The target is a DUF6626 family protein from Rhodobacterales: MLLMESIYKKLKAESLVENAEAFSQKWCNRSRSWYAVQKCSNSDLSVQAAVACLRRSQARLIISHLQRKRLGSAIDAEIETLRDVISCLEAHLRDKHCILSVVPVEVRKPKML

The starting antibody Fv, with its heavy (HC) and light (LC) chains each numbered sequentially, is: VH: QVQLVQSGAEVKKPGSSVKVSCKASGGSFSKYPLSWVRQAPGQGLEWMGWILSYVNVTNYAQKFQGRVIITADESSNTAYMELNSLKSEDTAVYYCAKSRGPLVLIGGRLHLGALGIWGQGTMVTVSS VL: DIVLTQTPLSLPVSLGDQASISCRSSQSLVDDYGENWLHWYLQKPGQSPKLLIYKASNRASGVPDRFSGSGSGTDFTLKISRVEAEDLGVYFCSQSYEIEDITFGAGTKLELK

Folding the sequences together gives this model.
Amino acid sequence: MLLMESIYKKLKAESLVENAEAFSQKWCNRSRSWYAVQKCSNSDLSVQAAVACLRRSQARLIISHLQRKRLGSAIDAEIETLRDVISCLEAHLRDKHCILSVVPVEVRKPKML
Amino acid sequence: QVQLVQSGAEVKKPGSSVKVSCKASGGSFSKYPLSWVRQAPGQGLEWMGWILSYVNVTNYAQKFQGRVIITADESSNTAYMELNSLKSEDTAVYYCAKSRGPLVLIGGRLHLGALGIWGQGTMVTVSS
Amino acid sequence: DIVLTQTPLSLPVSLGDQASISCRSSQSLVDDYGENWLHWYLQKPGQSPKLLIYKASNRASGVPDRFSGSGSGTDFTLKISRVEAEDLGVYFCSQSYEIEDITFGAGTKLELK
């Protein structure tokens, strides 16, 4: 499964994105058809699309955390999903594109007991 | 090392607005939170809000919500704080301050780093 | 809001004395990694605040080793082993445990007897 497909499904399951066209435009900063074209050609995230998606995921994570004060624990699943998406995008940029990013959000793994 | 240089002192009338600038040199602040903190004469420190310009997110202290606007211009490496509907109680020194590092997510909670670098401060006097 | 209570509010000293300043938080500041999001600042007369100690016990760059921080959870202490003239001013504790609730203690003025 392509990374972009895994990320799209995770975001859609949390209602963070409504369809593949919105994922292409709003999360990856690409044309409406980008996801469908990439999936058809078995092509995954480019550097530009991965950086756009990472930046959007980080922004949404911060906003979701601020909403947690108002909404309580109902938003915890959304926060966990965004943590996972950010980690996957960072790994993709590092492993596939050799980009060591300085990111505005440092995600740390939970401490083992 | 990053240095923060703020705009000069201002004298304002009640009901007006002020916009203070904070220019960074020696590095970018965009990936680390930049806070605004004020200090009334003879008083303690009061946090007003922060901006994380790389992702275009702001957060304001509840006391200032609706009166403060924090912005940044990445091309000039400059942040701004605008405070509207000024009252005499807004007379203070206004500081910008950059966090030491990025936001840190641990156990589903976001933490803000200590304010490692401070501007020189901008005196804003509100008098009739 | 997380309230920080500093004691004392005024601390008269002679040069060479040991000084101790307390900061008590209305709620715990320790994270899952055991780090405390409590910081100490010094504001000398006519100057901006400067970071002395971050995360309870870590000295900022350029801070002399006569400054030390300790404590965990709700109770924190800043100590100066031998007060020098350049140490005079107002000391603030501050917490940044949550990104939307940044608060400061009222300050402790360190001054000559």

Every structure and binding outcome here is a computed prediction, not a measurement.

## Round 1

What happens with HC Y54W plus LC D32T, E98Y and E100Q?

Result: The set is predicted to be tolerated, ranking about level, and the starting design stays the parent. HC Trp54 touches target Arg55 and Pro104 as tyrosine does. LC positions 98 and 100 lose their salt bridges to target Lys69, which suggests these are dispensable or offset elsewhere.

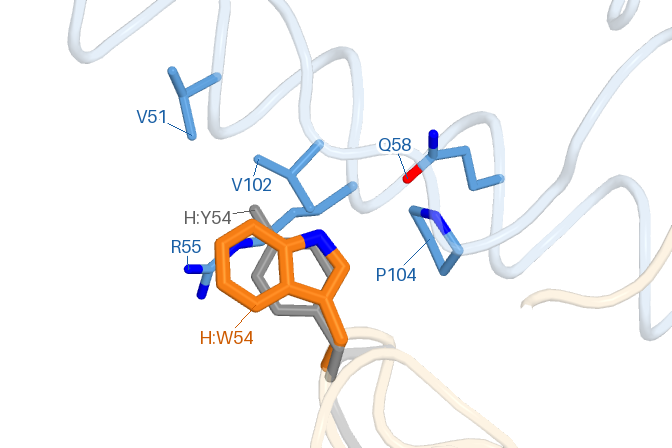
HC Y54W beside target Arg55 and Pro104, with the old side chain gray, the new one orange and the target blue. The close-ups each come from a single predicted structure, whose polar contacts are dashed; a bond that most other predictions lack is treated as absent in the text.

## Round 2

How do HC L103W and G108S fare?

Result: Computed binding goes down. HC Trp103 keeps its backbone hydrogen bonds and touches target Ile62, but loses Val105. HC Ser108 adds a backbone bond to target His65, while both LC salt bridges to target Lys69 disappear. The bulky indole may fit less well than leucine.

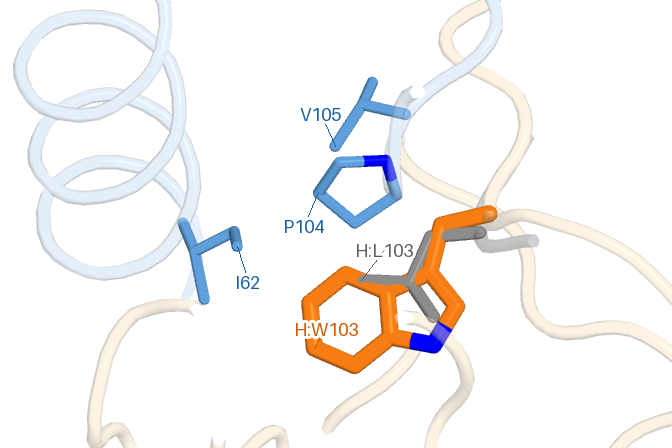
HC L103W with target Ile62, Pro104 and Val105.

## Round 3

What do HC L105Y and LC E98D bring?

Result: The variant ranks higher and becomes the parent. HC Tyr105 retains leucine's contacts with target Leu61, Arg83 and Val107, keeps the backbone bonds to target Glu106 and Arg108, and also reaches Ile79. LC Asp98 preserves the salt bridge to target Lys69. The ring plausibly fills more space between helix and strand, though neither substitution is tested alone.

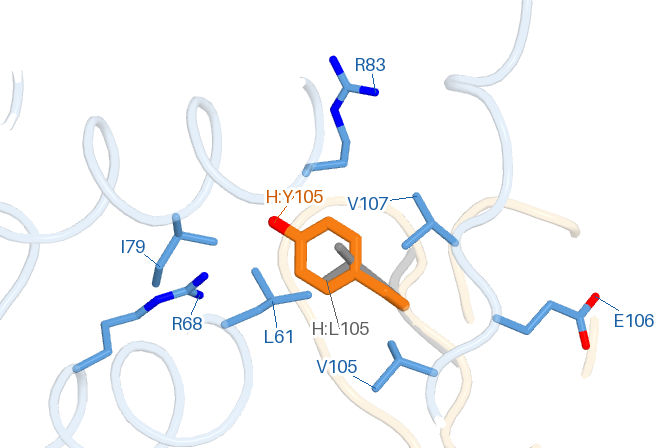
HC L105Y among target Leu61, Ile79, Arg83 and Val107.

## Round 4

Where do HC L52Y, V104K and Y105W with LC E100L lead?

Result: They are predicted to be damaging. HC Lys104 contacts target Glu106, whereas valine rests against Arg108. HC Tyr52 gains a hydrogen bond to the target Pro104 backbone, and HC Trp105 reaches target His65. With such gains, the contacts do not readily explain the decline.

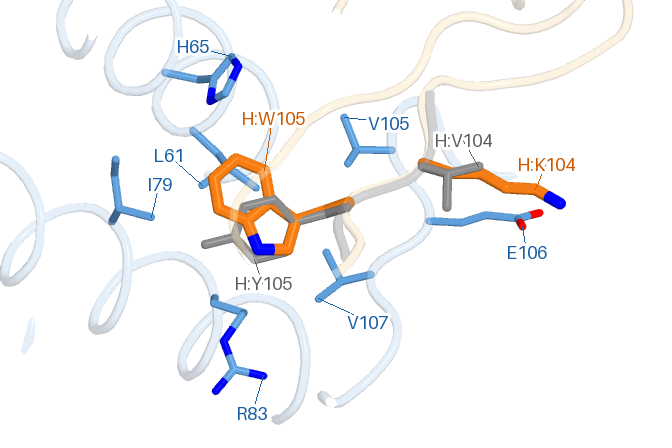
HC Y105W and V104K near target Leu61, His65 and Glu106.

## Round 5

What follows from HC P102Q, L103T, Y105R and I106M?

Result: Computed binding falls sharply, and no reliable complex emerges. In the parent, this loop lies along target Pro104 to Arg108. Making its hydrophobic side chains polar or charged may undermine that fit, especially with arginine near target Arg83.

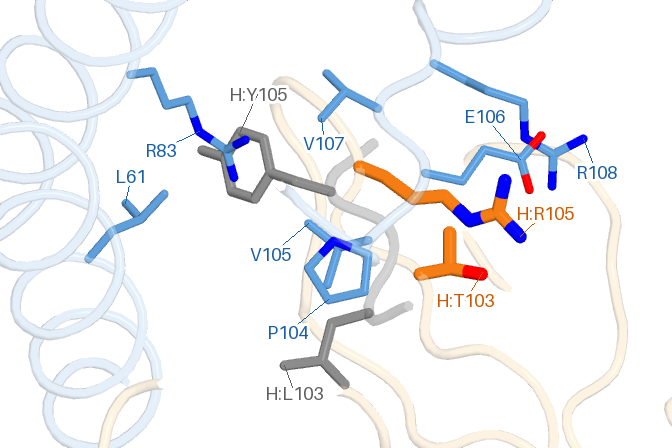
HC Y105R and L103T near target Leu61, Arg83 and Val105.

## Round 6

How does the parent respond to HC Y54N and P102L?

Result: The variant is expected to be a weaker binder. HC Asn54 keeps target Pro104 but loses Arg55, while HC Leu102 adds target Glu106. Proline restricts the backbone, so removing it could loosen the loop, but the two effects are not separated.

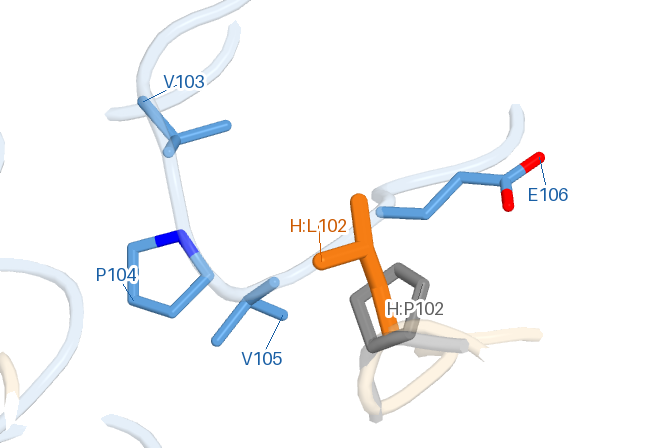
HC P102L beside target Pro104 and Glu106.

## Round 7

What about HC V57T, L103I and Y105L with LC E100H?

Result: This design ranks lower. HC Thr57 loses target Ala59 and Ile63, HC Ile103 loses target Ile62 and Val105, and HC Leu105 loses target Leu61 and Ile79. New hydrogen bonds from LC His100 to the target backbone apparently cannot repay so much hydrophobic contact.

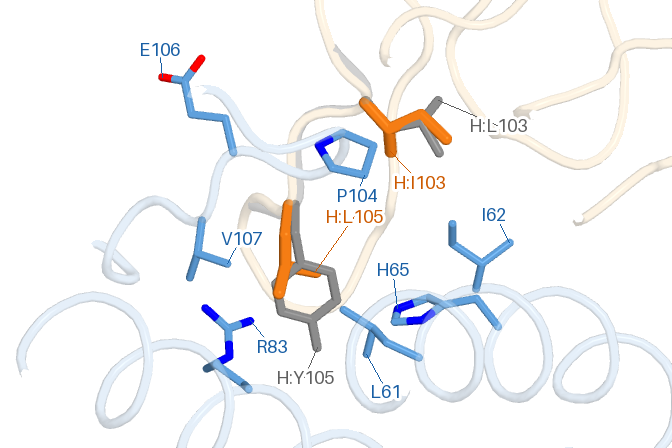
HC Y105L and L103I with target Leu61, Ile62 and Arg83.

## Round 8

Which way do HC P102M and LC D32Q move the prediction?

Result: The pair is predicted to be severely damaging, leaving the binder's placement uncertain. In the parent, LC Asp32 only grazes target Lys111, whereas HC Pro102 sits against target Pro104. Losing proline is the likelier cause, as round 6 also suggests.

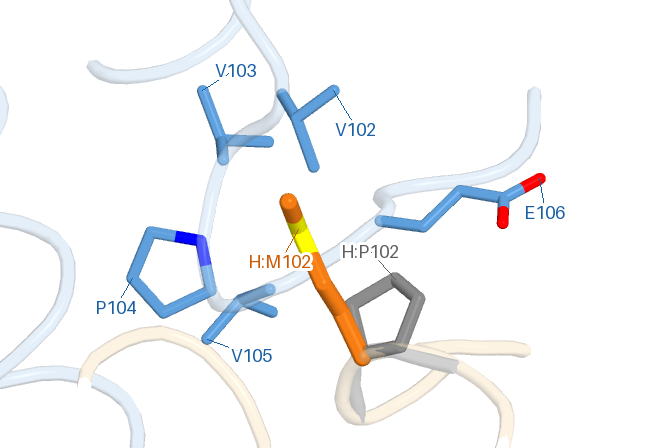
HC P102M, overlaid on the parent's pose, near target Pro104 and Glu106.

## Round 9

What comes of HC V57F, T58I and L110Q with LC E100M?

Result: The design ranks far lower, without a dependable pose. The parent's HC Val57 and Leu110 both touch target Ile62. Crowding from phenylalanine or the polarity of glutamine could disturb this helical patch.

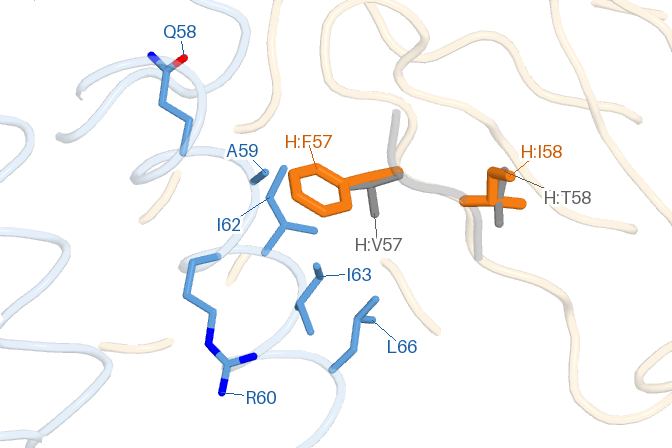
HC V57F and T58I, placed on the parent's pose, beside target Ala59, Ile62 and Leu66.

## Round 10

How do HC Y54S, L103I, Y105A and G108K compare with the parent?

Result: Computed binding drops. HC Ser54 scarcely reaches the target, and HC Ala105 keeps its backbone bonds but loses target Leu61, Ile79 and Arg83. HC Ile103 retains its contacts. HC Lys108 forms a salt bridge with target Asp76 but approaches positively charged Arg68. The smaller side chains probably leave too much surface uncovered.

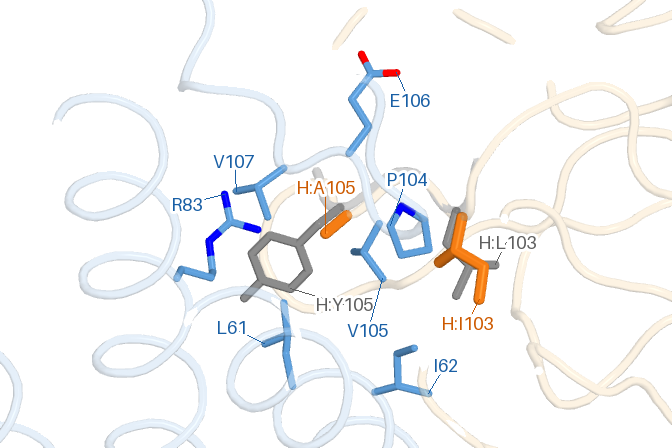
HC Y105A and L103I among target Leu61, Ile62 and Val107.

## Round 11

What is the effect of HC V55L and L110Y with LC Y33E and E100T?

Result: The set is predicted to be advantageous and gives the next parent. HC Leu55 trades target Ala59 for Gln58 and Pro104. HC Tyr110 keeps target Ile62 and His65, adds Leu61 and Val105, and hydrogen-bonds to Gln58. LC Glu33 gives up target Lys109 and Lys111 for a salt bridge with Arg108, while LC Thr100 keeps the same partners. Broader packing and charge pairing may both contribute.

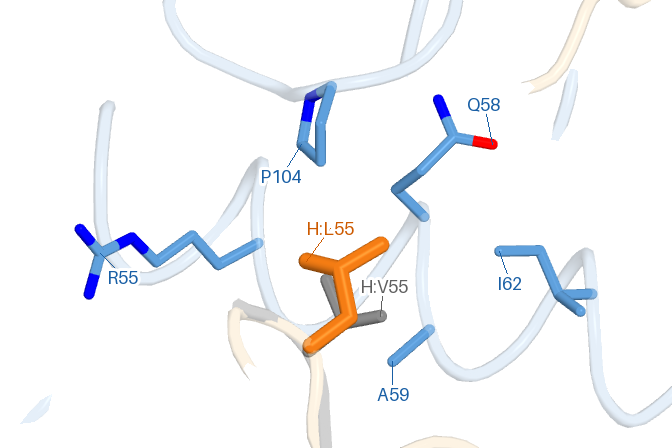
HC V55L with target Arg55, Gln58, Ala59 and Pro104.

## Round 12

What changes with HC G108K and Y110H?

Result: A weaker binder is expected. HC Lys108 exchanges a backbone bond to target His65 for a salt bridge with Asp76. HC His110 bonds to target His65 but loses Gln58 and Val105, and HC Tyr105 no longer touches that target histidine. Tyrosine's longer reach at HC 110 may matter.

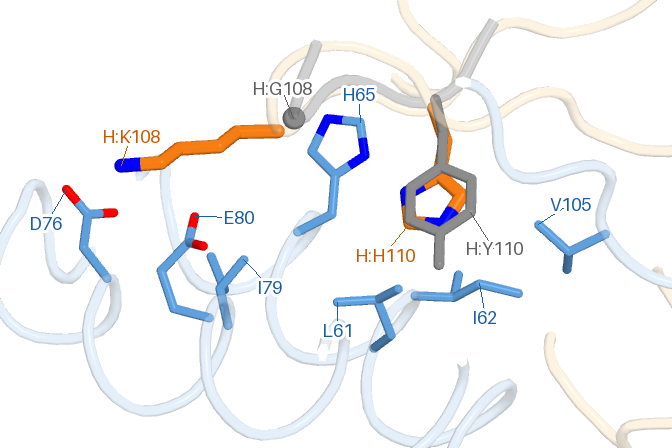
HC Y110H and G108K near target Ile62, His65 and Asp76.

## Round 13

Where do HC W50R, V57T, L103K and Y110M leave the design?

Result: It ranks much lower, and its pose cannot be trusted. All four parent residues lie on or near target Ile62, so the new positive charges probably suit this nonpolar surface poorly.

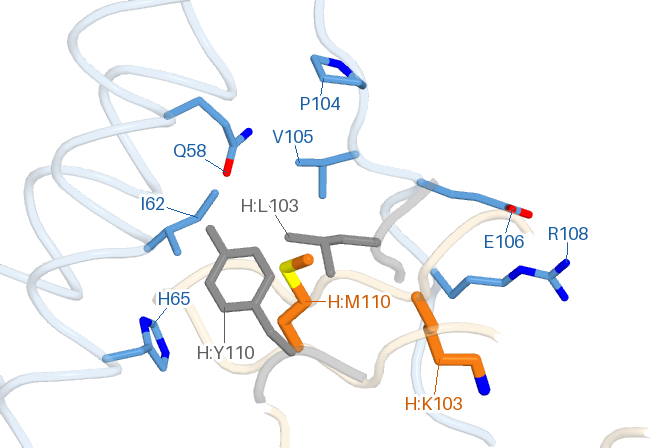
HC Y110M and L103K, superimposed on the parent's pose, with target Gln58, Ile62 and Glu106.

## Round 14

How do HC L103M, Y105D and Y110P with LC D32S turn out?

Result: Computed binding goes down steeply. HC Asp105 and LC Ser32 make no lasting target contact, HC Met103 leaves target Ile62, and HC Pro110 retains only target His65. Backbone pairing with target Glu106 moves to HC Pro102 and Val104, suggesting that the loop slips without its hydrophobic anchors.

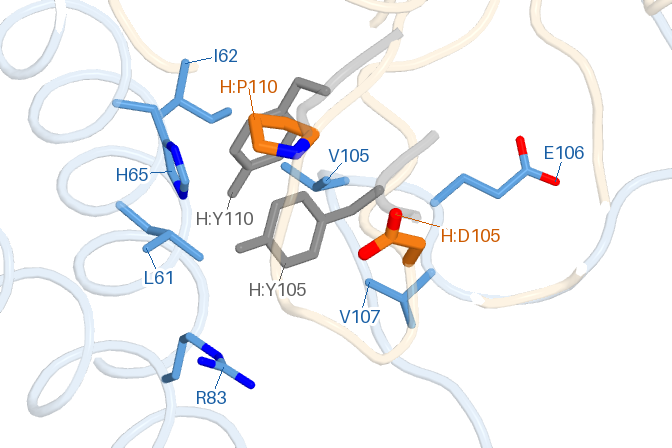
HC Y105D and Y110P among target Leu61, His65 and Arg83.

## Round 15

What do HC Y54N and LC T100Q do?

Result: The variant is expected to be a stronger binder and becomes the parent. HC Asn54 replaces packing against target Arg55 with hydrogen bonds, keeping Pro104 but losing a bond to Val102. LC Gln100 adds a hydrogen bond to the target Leu66 backbone. Neither amide makes these bonds in its earlier appearance (rounds 6 and 1), so their value seems to depend on the surrounding residues.

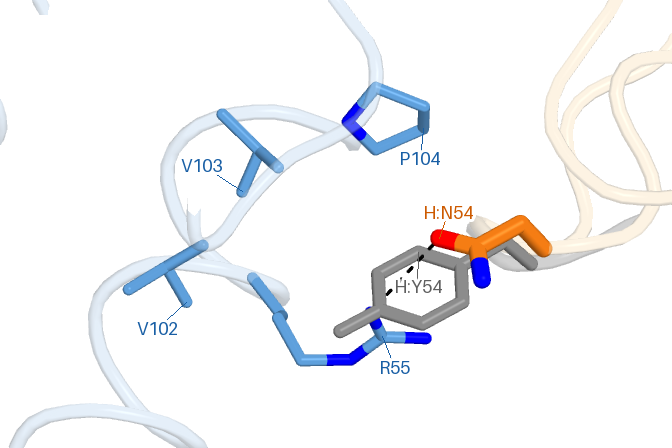
HC Y54N beside target Arg55, Val102 and Pro104.

## Round 16

What happens with HC N54L, L103K, I106L and Y110F?

Result: They are predicted to be strongly damaging, and the binder shifts position. HC Leu54 and Phe110 lose the hydrogen bonds to target Arg55 and Gln58, respectively. HC Lys103 leaves target Ile62, and HC Leu106 loses target Lys109 and Pro110. Polar and hydrophobic losses probably add up.

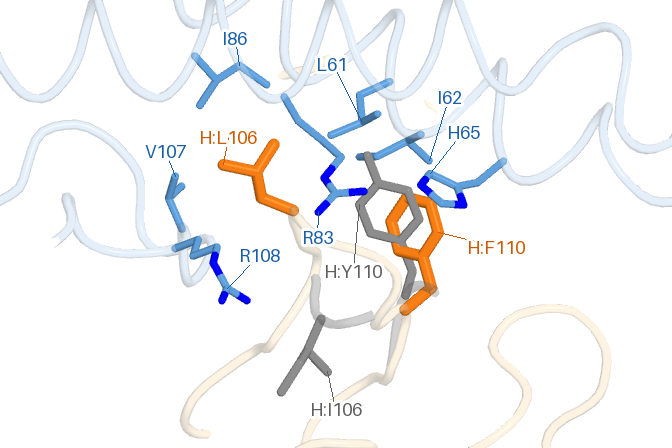
HC I106L and Y110F, with the parent laid onto the new pose, near target Ile62, His65 and Arg108.

## What the predictions favor

The best design comes from round 15 and ranks far higher than the start. It carries HC Y54N, V55L, L105Y and L110Y with LC Y33E, E98D and E100Q: VH: QVQLVQSGAEVKKPGSSVKVSCKASGGSFSKYPLSWVRQAPGQGLEWMGWILSNLNVTNYAQKFQGRVIITADESSNTAYMELNSLKSEDTAVYYCAKSRGPLVYIGGRYHLGALGIWGQGTMVTVSS VL: DIVLTQTPLSLPVSLGDQASISCRSSQSLVDDEGENWLHWYLQKPGQSPKLLIYKASNRASGVPDRFSGSGSGTDFTLKISRVEAEDLGVYFCSQSYDIQDITFGAGTKLELK

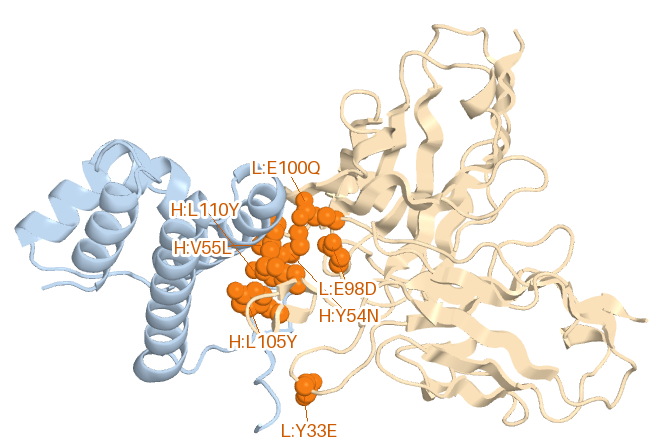
The final complex, with the target pale blue, the binder pale orange and substituted side chains as orange spheres.

The predictions favor an HC loop that pairs its backbone with target Glu106 and Arg108 while covering the helix at Leu61, Ile62 and His65. That means leucine at HC 103, tyrosines at HC 105 and 110 for both packing and hydrogen bonding, and probably proline at HC 102 and glycine at HC 108 for shape.

Around this core, they favor aliphatic residues at HC 55, 57 and 106, an acid at LC 33 facing target Arg108, and amides at HC 54 and LC 100 facing target Arg55 and the Leu66 backbone. These preferences are inferred from grouped substitutions.

They disfavor charge at HC 103 or 105, shrinking either tyrosine, and replacing HC Pro102. Extra bulk or an added salt bridge does not by itself ensure better computed binding.